# Mutating an antibody against a sulfotransferase family protein

The target, a sulfotransferase family protein from Gammaproteobacteria: MKAPRKIFITGLPRTGTTSICQAMLDLGFKVAHTAYSAEARSCAEVIADTPIFCDFEVLSKQYPEAKFVHLTRDSALWLPSIKQLLNRMFKNVTRTDGGFNPTLKRCYQSVFSPLTRDNINSDQFLSSIYQQHYHAVLNCFKEQPNRLLVIDVAQPESFTQLLSFLAIDSAPISGFKQVNIGGKITYWNSIKHINKVDSNLK

The starting antibody Fv: VH: QVQLVQSGAEVKKPGSSVKVSCKASGGDFLIDIYSWVRQAPGQGLEWMGGILPILRKTNYAQKFQGRVTITADESTSTAYMELSSLRSEDTAVYYCARAAIYDVIDGLDVWGQGTTVTVSS VL: QSVLTQPPSVSEAPRQRVTISCSGSSSIMGSYGINWYQQLPGKAPKLLIYYDDERASGVSDRFSGSKSGTSASLAISGLQSEDEADYYCAAWNFLKIRAVFGGGTQLTVL

The predicted pose of the binder on its target:
């Protein structure tokens, strides 16, 4: 590539960010699944999850040529998955004396607001957050719709849509890898690839 | 306020096509979802399909798959429904209706006045 | 054929209370809320209730909705002659752009 291009993945946590990040590695991009440092944001061509799902409006203005891919997921699959995640994270996201990275805490507290024990176990609350977030992404790009792709990685046409959106004519893979085979969750940290960008790169 | 104004009544022969328009005003056309619902005489409501204009994303009820095409013209804020290979049982009132994603409305909250399509030889 | 089942008709006396039921599979009832529409004779449908129990703007508090499991209900209290209409339950999915309507219930106020 002549100059670094940016592709941001705006999908909420648990919408398949690992699957698309794996595919982007296989397509030859430098990928940060999350980015907490300026060096990670500068080095990575593809950034997903934190802070993208929170900061996409600011990033859209900072990177006016960047393309955005928004991940969706069927609510019947997303609701139990996001509840499990938020319950696991709750103590370390809400504490003020340590825990998770401050950027991660800010993003979760901002998007899943109010971040309370009752709310993270409420289907109605979580569905409302999903709707509001989806609307905010659509609204952000209504004047520049060609900068936005919306896909569900579980759908058969989604990989072809991604290649077309990125203007990729020839790819070494034919689809998204199944990262949750047989009830096992494939974590980003277990994927080995030379083009992975560390989230805290210095 | 959002308002939906539909095109006028149509009389069609079997085997032909009909295209009904639905002009929206007062809303956020690109990011609202527009659906088409029909009602045959003395029958219930039947959802046909819908479109989200910003994504050009459509979904159609299986019954109409292959015969219905729903489109949107952003410059005129108008949604269209075209039904092909018309039969007498397609005689119905055709409604357009809108759902806003953000208002946490899990339904079609604004409806057009309806367009009567009569299919007869 | 509708996958949301409603009684074809119900009737009740003025000033009384009536309920209209709606049932369906767990996949339809469990993902997003159930809506209720009123259709007066010769008119377009009007949204009454969304997300199981939320009243649409301008809808009288005589109308209320509820859902439990695979069953939803519309209740109308203080029945008036102008409540005579057809009533439809529906499931809506904004992400998939999909609606499913029940077969409708004709309400008669006797």
């Amino acid at each position: 590539m002549k100059a670094p291009r940016k592709i941001f993945i705006t999908g909420l946590p648990r919408t398949g960010t690992t699957s698309i990040c794996q595919a982007m590695l296989d397509l030859g991009f430098k990928v940060a699944h999350t980015a907490y440092s300026a060096e990670a944001r500068s080095c990575a061509e593809v950034i997903a999850d934190t802070p993208i799902f929170c900061d996409f409006e600011v990033l859209s203005k900072q990177y006016p040529e960047a393309k955005f891919v928004h991940l969706t997921r069927d609510s019947a699959l997303w609701l139990p998955s996001i509840k499990q995640l938020l319950n696991r994270m709750f103590k370390n996201v809400t504490r003020t004396d340590g825990g998770f990275n401050p950027t991660l805490k800010r993003c979760y507290q901002s998007v899943f607001s109010p971040l309370t024990r009752d709310n993270i176990n409420s289907d109605q609350f979580l569905s409302s957050i999903y709707q509001q977030h989806y609307h905010a992404v659509l609204n952000c790009f209504k004047e520049q719709p060609n900068r936005l792709l919306v896909i569900d990685v579980a759908q058969p046409e989604s990989f072809t849509q991604l290649l077309s959106f990125l203007a990729i004519d020839s790819a070494p893979i034919s689809g998204f890898k199944q990262v949750n085979i047989g009830g096992k969750i494939t974590y980003w940290n277990s994927i080995k690839h030379i083009n992975k960008v560390d989230s805290n790169l210095k | 306020q959002v308002q939906l104004v539909q095109s006028g009544a149509e009389v069609k022969k079997p085997g032909s096509s009909v295209k009904v328009s639905c002009k929206a005003s007062g809303g956020d056309f690109l990011i609202d979802i527009y659906s088409w619902v029909r009602q045959a005489p003395g029958q219930g409501l039947e959802w046909m399909g819908g479109i989200l204009p910003i994504l050009r994303k459509t979904n159609y009820a299986q019954k109409f798959q292959g015969r219905v095409t729903i489109t949107a013209d952003e410059s005129t804020s108008t949604a269209y429904m075209e039904l092909s290979s018309l039969r007498s049982e397609d005689t119905a009132v055709y409604y357009c209706a809108r759902a806003a994603i953000y208002d946490v409305i899990d339904g079609l909250d604004v409806w057009g006045q309806g367009t009567t399509v009569t299919v007869s030889s | 054929q509708s996958v949301l089942t409603q009684p074809p008709s119900v009737s009740e006396a003025p000033r009384q209370r009536v309920t209209i039921s709606c049932s369906g599979s767990s996949s339809i009832m469990g993902s997003y809320g159930i809506n209720w529409y009123q259709q007066l004779p010769g008119k377009a449908p009007k949204l009454l209730i969304y997300y199981d129990d939320e009243r649409a703007s301008g809808v009288s508090d005589r109308f209320s909705g509820s859902k439990s499991g695979t069953s939803a209900s519309l209740a109308i209290s203080g029945l008036q002659s102008e409540d005579e209409a057809d009533y439809y339950c529906a499931a809506w999915n904004f992400l998939k752009i999909r609606a499913v309507f029940g077969g409708g219930t004709q309400l008669t106020v006797l």

The site is mainly a helical surface running from Asp123 to Pro145, with Val150 and the stretch from Thr72 to Ala76 alongside. Binder residues are marked VH or VL and numbered sequentially along each chain; unmarked residues are the target's. All structures and outcomes here are computed and await experimental testing.

Each design is compared with the parent sequence, meaning the best so far.

## Design 1

Problem: VH Val104 grazes Ser128. Would you expect VH Val104Tyr to destabilise the complex?

Solution: Yes, it is predicted to. The tyrosine only brushes Ser128, Gln131 and Gln132, while VH Ile101 loses its backbone hydrogen bond to Gln131, which may explain the setback.

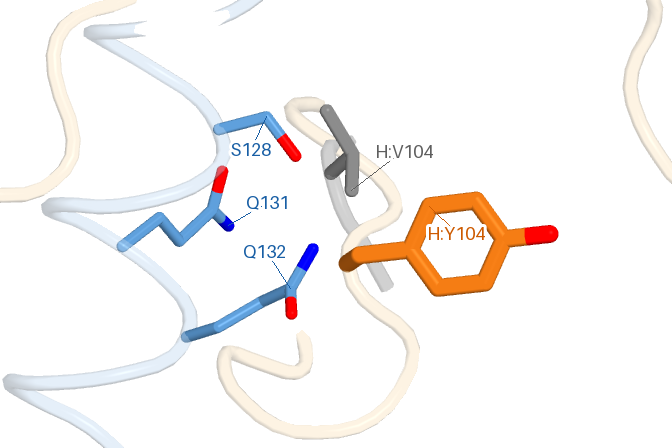
VH Val104Tyr near Ser128, Gln131 and Gln132, with the old side chain gray, the new one orange and target residues blue. In every panel, a dashed line is a polar contact in that particular model; the text follows the consensus of the predictions, so the two can differ.

## Design 2

Problem: VH Leu55 packs against Leu138 and Val150; VL Ser31 skims Ser75 and Ala76. Does VH Leu55Phe + VL Ser31Ala make the binder less sticky?

Solution: No, it is predicted to be about equally sticky, so the parent stays. The phenylalanine adds Leu148, the alanine rests on Ala76, and VH Asp106 gains a hydrogen bond to Gln131. Extra contacts need not bring a gain.

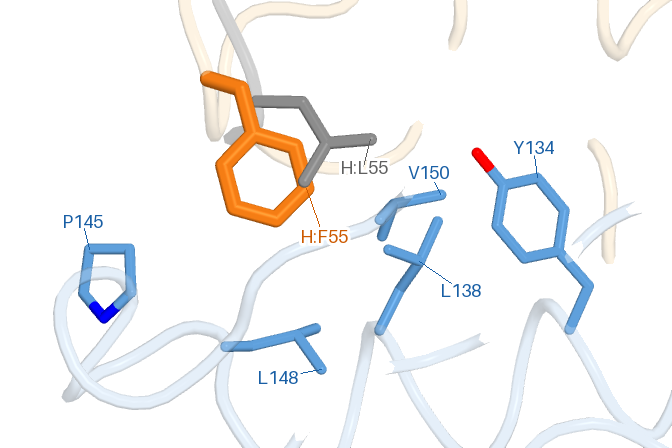
VH Leu55Phe with Leu138, Leu148 and Val150.

## Design 3

Problem: VH Asp28 forms a salt bridge with Lys142; VL Phe94 lies against Tyr130, Gln131 and Tyr134. Would you regret ordering VH Asp28Lys + VL Phe94Tyr?

Solution: Probably; predicted binding is far worse, and no reliable pose emerges. Lysine facing Lys142 could turn attraction into repulsion, though the added tyrosine hydroxyl may also contribute.

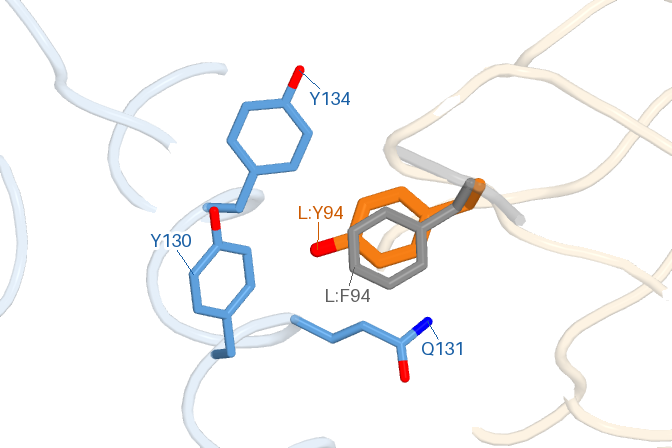
VL Phe94Tyr laid onto the parent's pose, beside Tyr130, Gln131 and Tyr134.

## Design 4

Problem: VH Tyr102 packs against Gln132 and His135; VH Val104 grazes Ser128. Does VH Tyr102Lys + VH Val104Tyr tighten or loosen the modelled complex?

Solution: It tightens the modelled complex greatly, and this becomes the parent sequence. The lysine keeps His135, while the tyrosine brushes Ser128 and Gln131. Since VH Val104Tyr alone did worse, the gain seems to need the lysine, perhaps because replacing one ring makes room for the other.

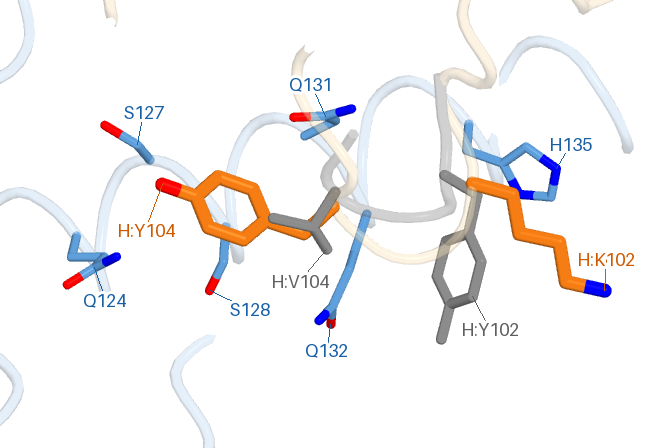
VH Tyr102Lys + VH Val104Tyr near Ser128, Gln131, Gln132 and His135.

## Design 5

Problem: VH Ile54 contacts Leu138 and Lys142; VH Tyr104 brushes Ser128 and Gln131. Which way does affinity move with VH Ile54Lys + VH Tyr104Trp?

Solution: Downward, in the prediction. The lysine hydrogen-bonds to the backbone of Phe141 and Gln144 but leaves Leu138. The tryptophan meets Gln132, and VH Ile31 shifts from His135 toward Asn139 and Lys142. The lost packing may outweigh the new bonds, but either mutation could be responsible.

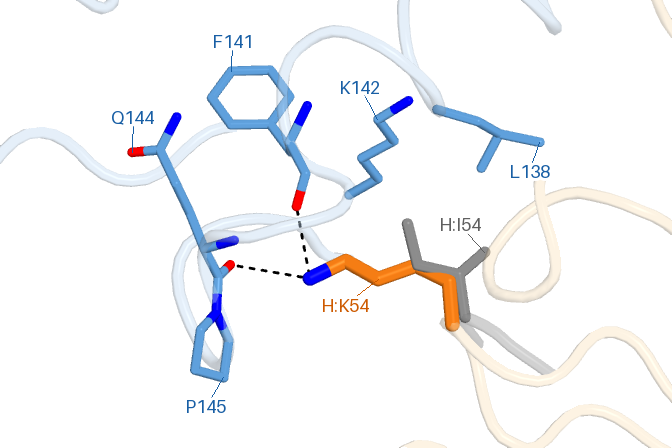
VH Ile54Lys among Leu138, Phe141, Lys142 and Gln144.

## Design 6

Problem: VH Leu52 lightly touches Tyr134 and Leu138; VL Ser31 skims Ser75 and Ala76. Does binding get worse or better with VH Leu52Arg + VL Ser31Trp?

Solution: Much worse, the model predicts, with no dependable pose. A charge beside a hydrophobic patch could be costly, as could a bulky ring in place of serine.

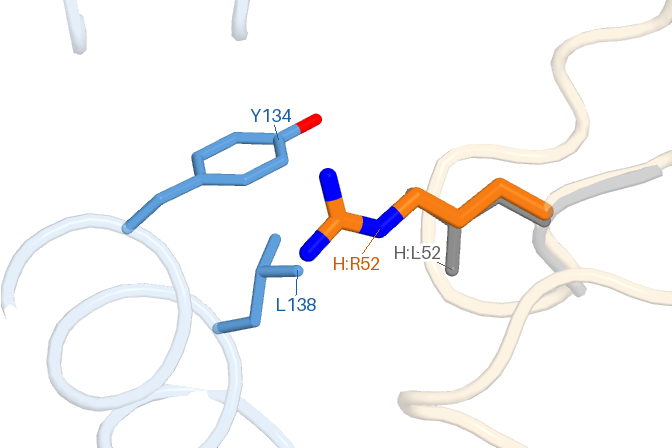
VH Leu52Arg laid onto the parent's pose, near Tyr134 and Leu138.

## Design 7

Problem: VH Leu52 sits at the edge of Tyr134 and Leu138; VL Lys96 forms a salt bridge with Asp74. Would you expect VH Leu52Val + VL Lys96Ile to destabilise the complex?

Solution: Yes, severely, according to the prediction, which settles on no convincing pose. Isoleucine cannot make the salt bridge, and the shorter valine may leave a gap; their effects cannot be separated.

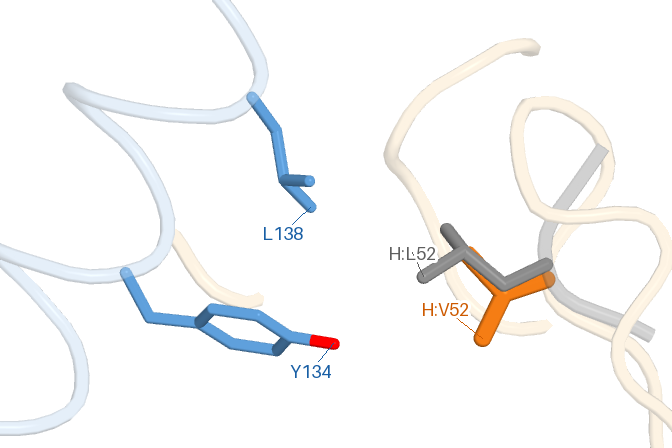
VH Leu52Val near Tyr134 and Leu138.

## Design 8

Problem: VH Leu30 rests on Lys142; VH Leu52 grazes Tyr134 and Leu138. Does VH Leu30Ile + VH Leu52Tyr make the binder less sticky?

Solution: Yes, it is predicted to be far less sticky, and its placement is uncertain. Every design replacing VH Leu52 has fared badly, suggesting that leucine's shape matters here, although each carried a second mutation.

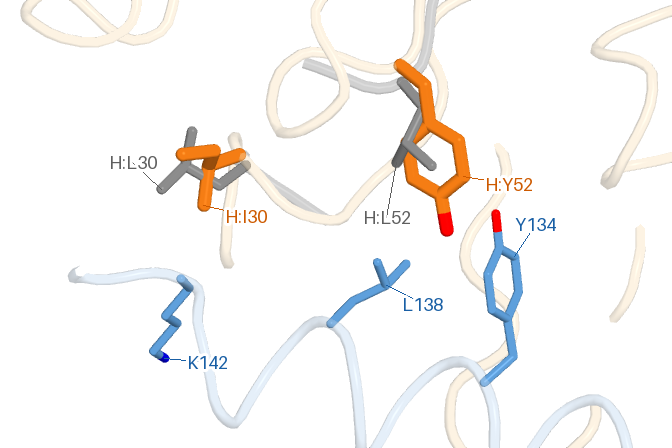
VH Leu30Ile + VH Leu52Tyr with Tyr134, Leu138 and Lys142.

## Design 9

Problem: VH Leu55 packs against Leu138 and Val150. Would you regret ordering VH Leu55Arg?

Solution: Probably; predicted binding drops sharply. Arginine keeps Val150 and hydrogen-bonds to Tyr134 but loses Leu138. Given that phenylalanine was tolerated, this patch appears to prefer a nonpolar side chain.

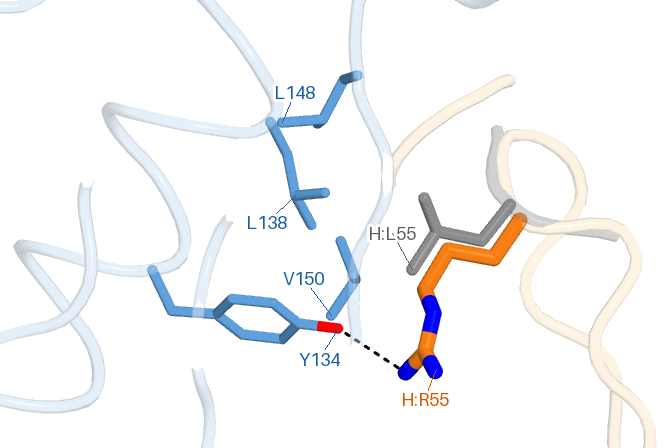
VH Leu55Arg with Tyr134, Leu138 and Val150.

## Design 10

Problem: VL Leu95 nestles against Thr72, Tyr130 and Tyr134. Does VL Leu95Val tighten or loosen the modelled complex?

Solution: It loosens the modelled complex. Valine retains these partners, so the contacts offer no clear explanation; the shorter side chain may fill the space less snugly.

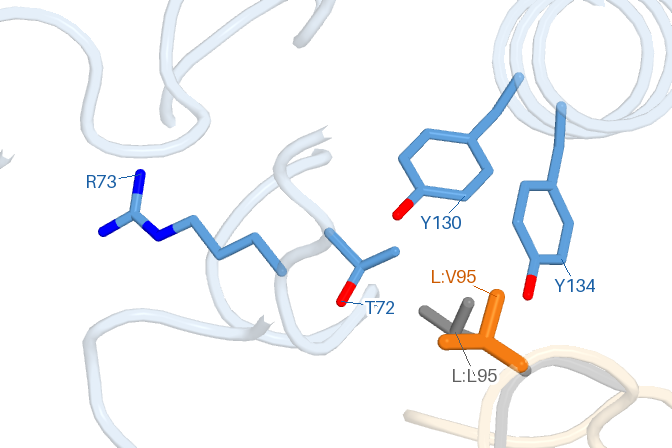
VL Leu95Val against Thr72, Tyr130 and Tyr134.

## Design 11

Problem: VH Ile54 contacts Leu138 and Lys142; VL Phe94 covers Tyr130, Gln131 and Tyr134. Which way does affinity move with VH Ile54Gln + VL Phe94Gln?

Solution: Steeply downward, by computation, with no trustworthy pose. Both mutations put polar amides where hydrophobic side chains packed, and either could account for the loss.

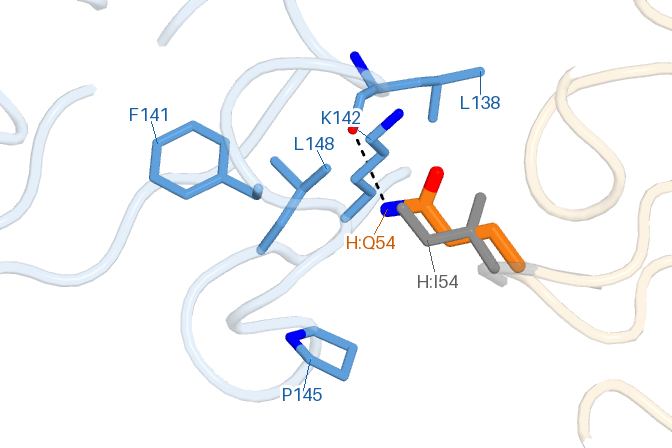
VH Ile54Gln near Leu138, Phe141 and Lys142.

## Design 12

Problem: VH Lys102 lies against His135; VL Lys96 pairs with Asp74. Does binding get worse or better with VH Lys102Ser + VL Lys96Met?

Solution: Worse, the model predicts. Serine scarcely reaches His135, and methionine finds no lasting partner. Both the reduced reach and the missing salt bridge are plausible causes.

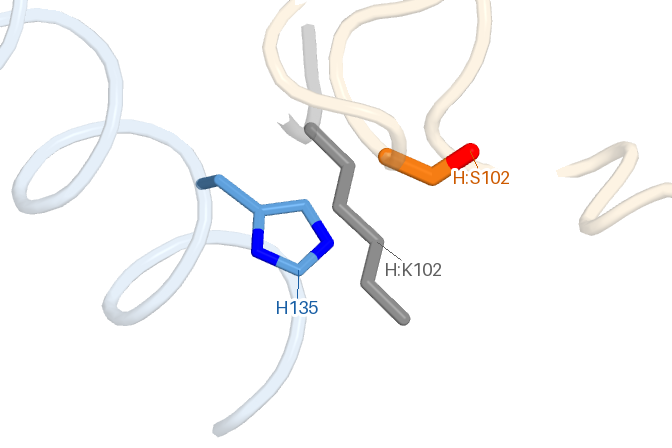
VH Lys102Ser beside His135.

## Design 13

Problem: VH Ile101 packs against Tyr134 and His135, and its backbone hydrogen-bonds to Gln131. Would you expect VH Ile101Leu to destabilise the complex?

Solution: No, the complex is predicted to be more stable, and this becomes the parent sequence. The residue's contacts are unchanged and do not explain the gain. Leucine branches farther from the backbone, which may allow an easier fit.

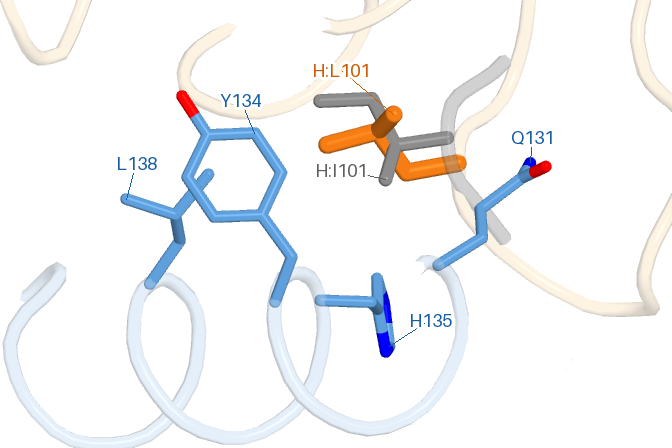
VH Ile101Leu with Gln131, Tyr134 and His135.

## Design 14

Problem: VH Tyr104 now packs against Ser128 and Gln132 and hydrogen-bonds to the latter. Does VH Tyr104Leu make the binder less sticky?

Solution: No, predicted stickiness is about equal, and the parent is kept. Leucine packs against Ser128, Gln131 and Gln132, suggesting that the hydrogen bond is dispensable.

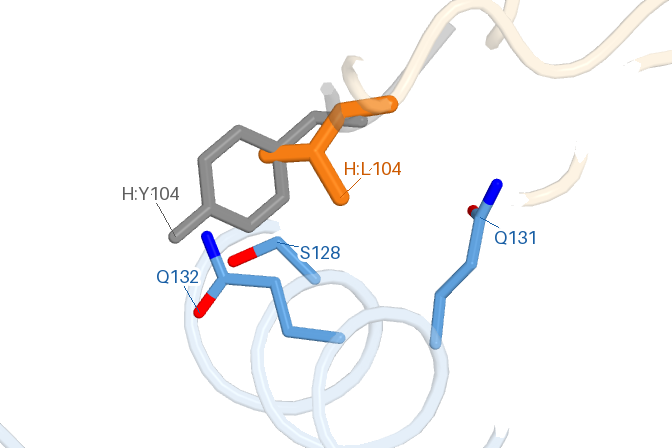
VH Tyr104Leu against Ser128, Gln131 and Gln132.

## Design 15

Problem: VH Leu101 contacts Tyr134 and His135 and bonds to Gln131 through its backbone; VL Ser31 skims Ser75 and Ala76. Would you regret ordering VH Leu101Val + VL Ser31Asp?

Solution: Probably; predicted binding is far worse. Valine keeps only His135, and the backbone bonds from VH positions 100 and 101 to Gln131 vanish. The aspartate also sits near Asp74, so repulsion may compound the lost contacts.

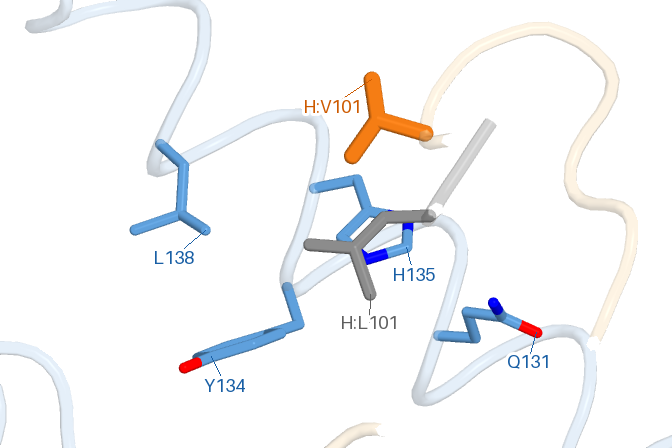
VH Leu101Val near Gln131, Tyr134 and His135.

## Design 16

Problem: VH Ile31 packs against His135, Leu138 and Asn139. Does VH Ile31Ser tighten or loosen the modelled complex?

Solution: It loosens the modelled complex. Serine only grazes His135 and seems too small and polar to cover this surface.

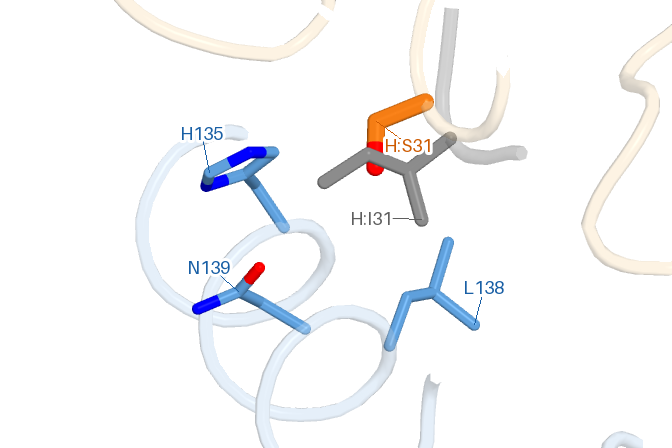
VH Ile31Ser near His135, Leu138 and Asn139.

## What this target wants

The best sequence is design 13, carrying VH Ile101Leu + VH Tyr102Lys + VH Val104Tyr. Its interface is confidently modelled, and its predicted binding is far better than the starting antibody's.

Its sequence: VH: QVQLVQSGAEVKKPGSSVKVSCKASGGDFLIDIYSWVRQAPGQGLEWMGGILPILRKTNYAQKFQGRVTITADESTSTAYMELSSLRSEDTAVYYCARAALKDYIDGLDVWGQGTTVTVSS VL: QSVLTQPPSVSEAPRQRVTISCSGSSSIMGSYGINWYQQLPGKAPKLLIYYDDERASGVSDRFSGSKSGTSASLAISGLQSEDEADYYCAAWNFLKIRAVFGGGTQLTVL

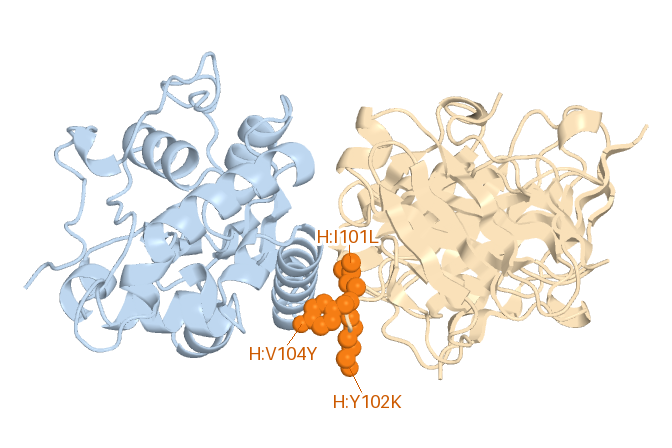
The final complex, with the target pale blue, the binder pale orange and side chains that differ from the start as orange spheres.

The predictions favor hydrophobic coverage of the helix bearing Tyr130, Tyr134, His135 and Leu138. Single mutations support isoleucine at VH 31 and leucine at VH 55, VH 101 and VL 95. Paired mutations argue less directly for keeping VH Leu52, VH Ile54 and VL Phe94.

Around that core, the predictions favor backbone hydrogen bonds from VH 100 and 101 to Gln131, and lysine at VH 102 against His135 combined with tyrosine or leucine at VH 104. The salt bridges from VH Asp28 to Lys142 and from VL Lys96 to Asp74 also appear worth keeping, though neither was tested alone.

They disfavor shortening the core side chains, trading hydrophobic packing near Leu138 for polar contacts, and placing like charges beside Asp74 or Lys142.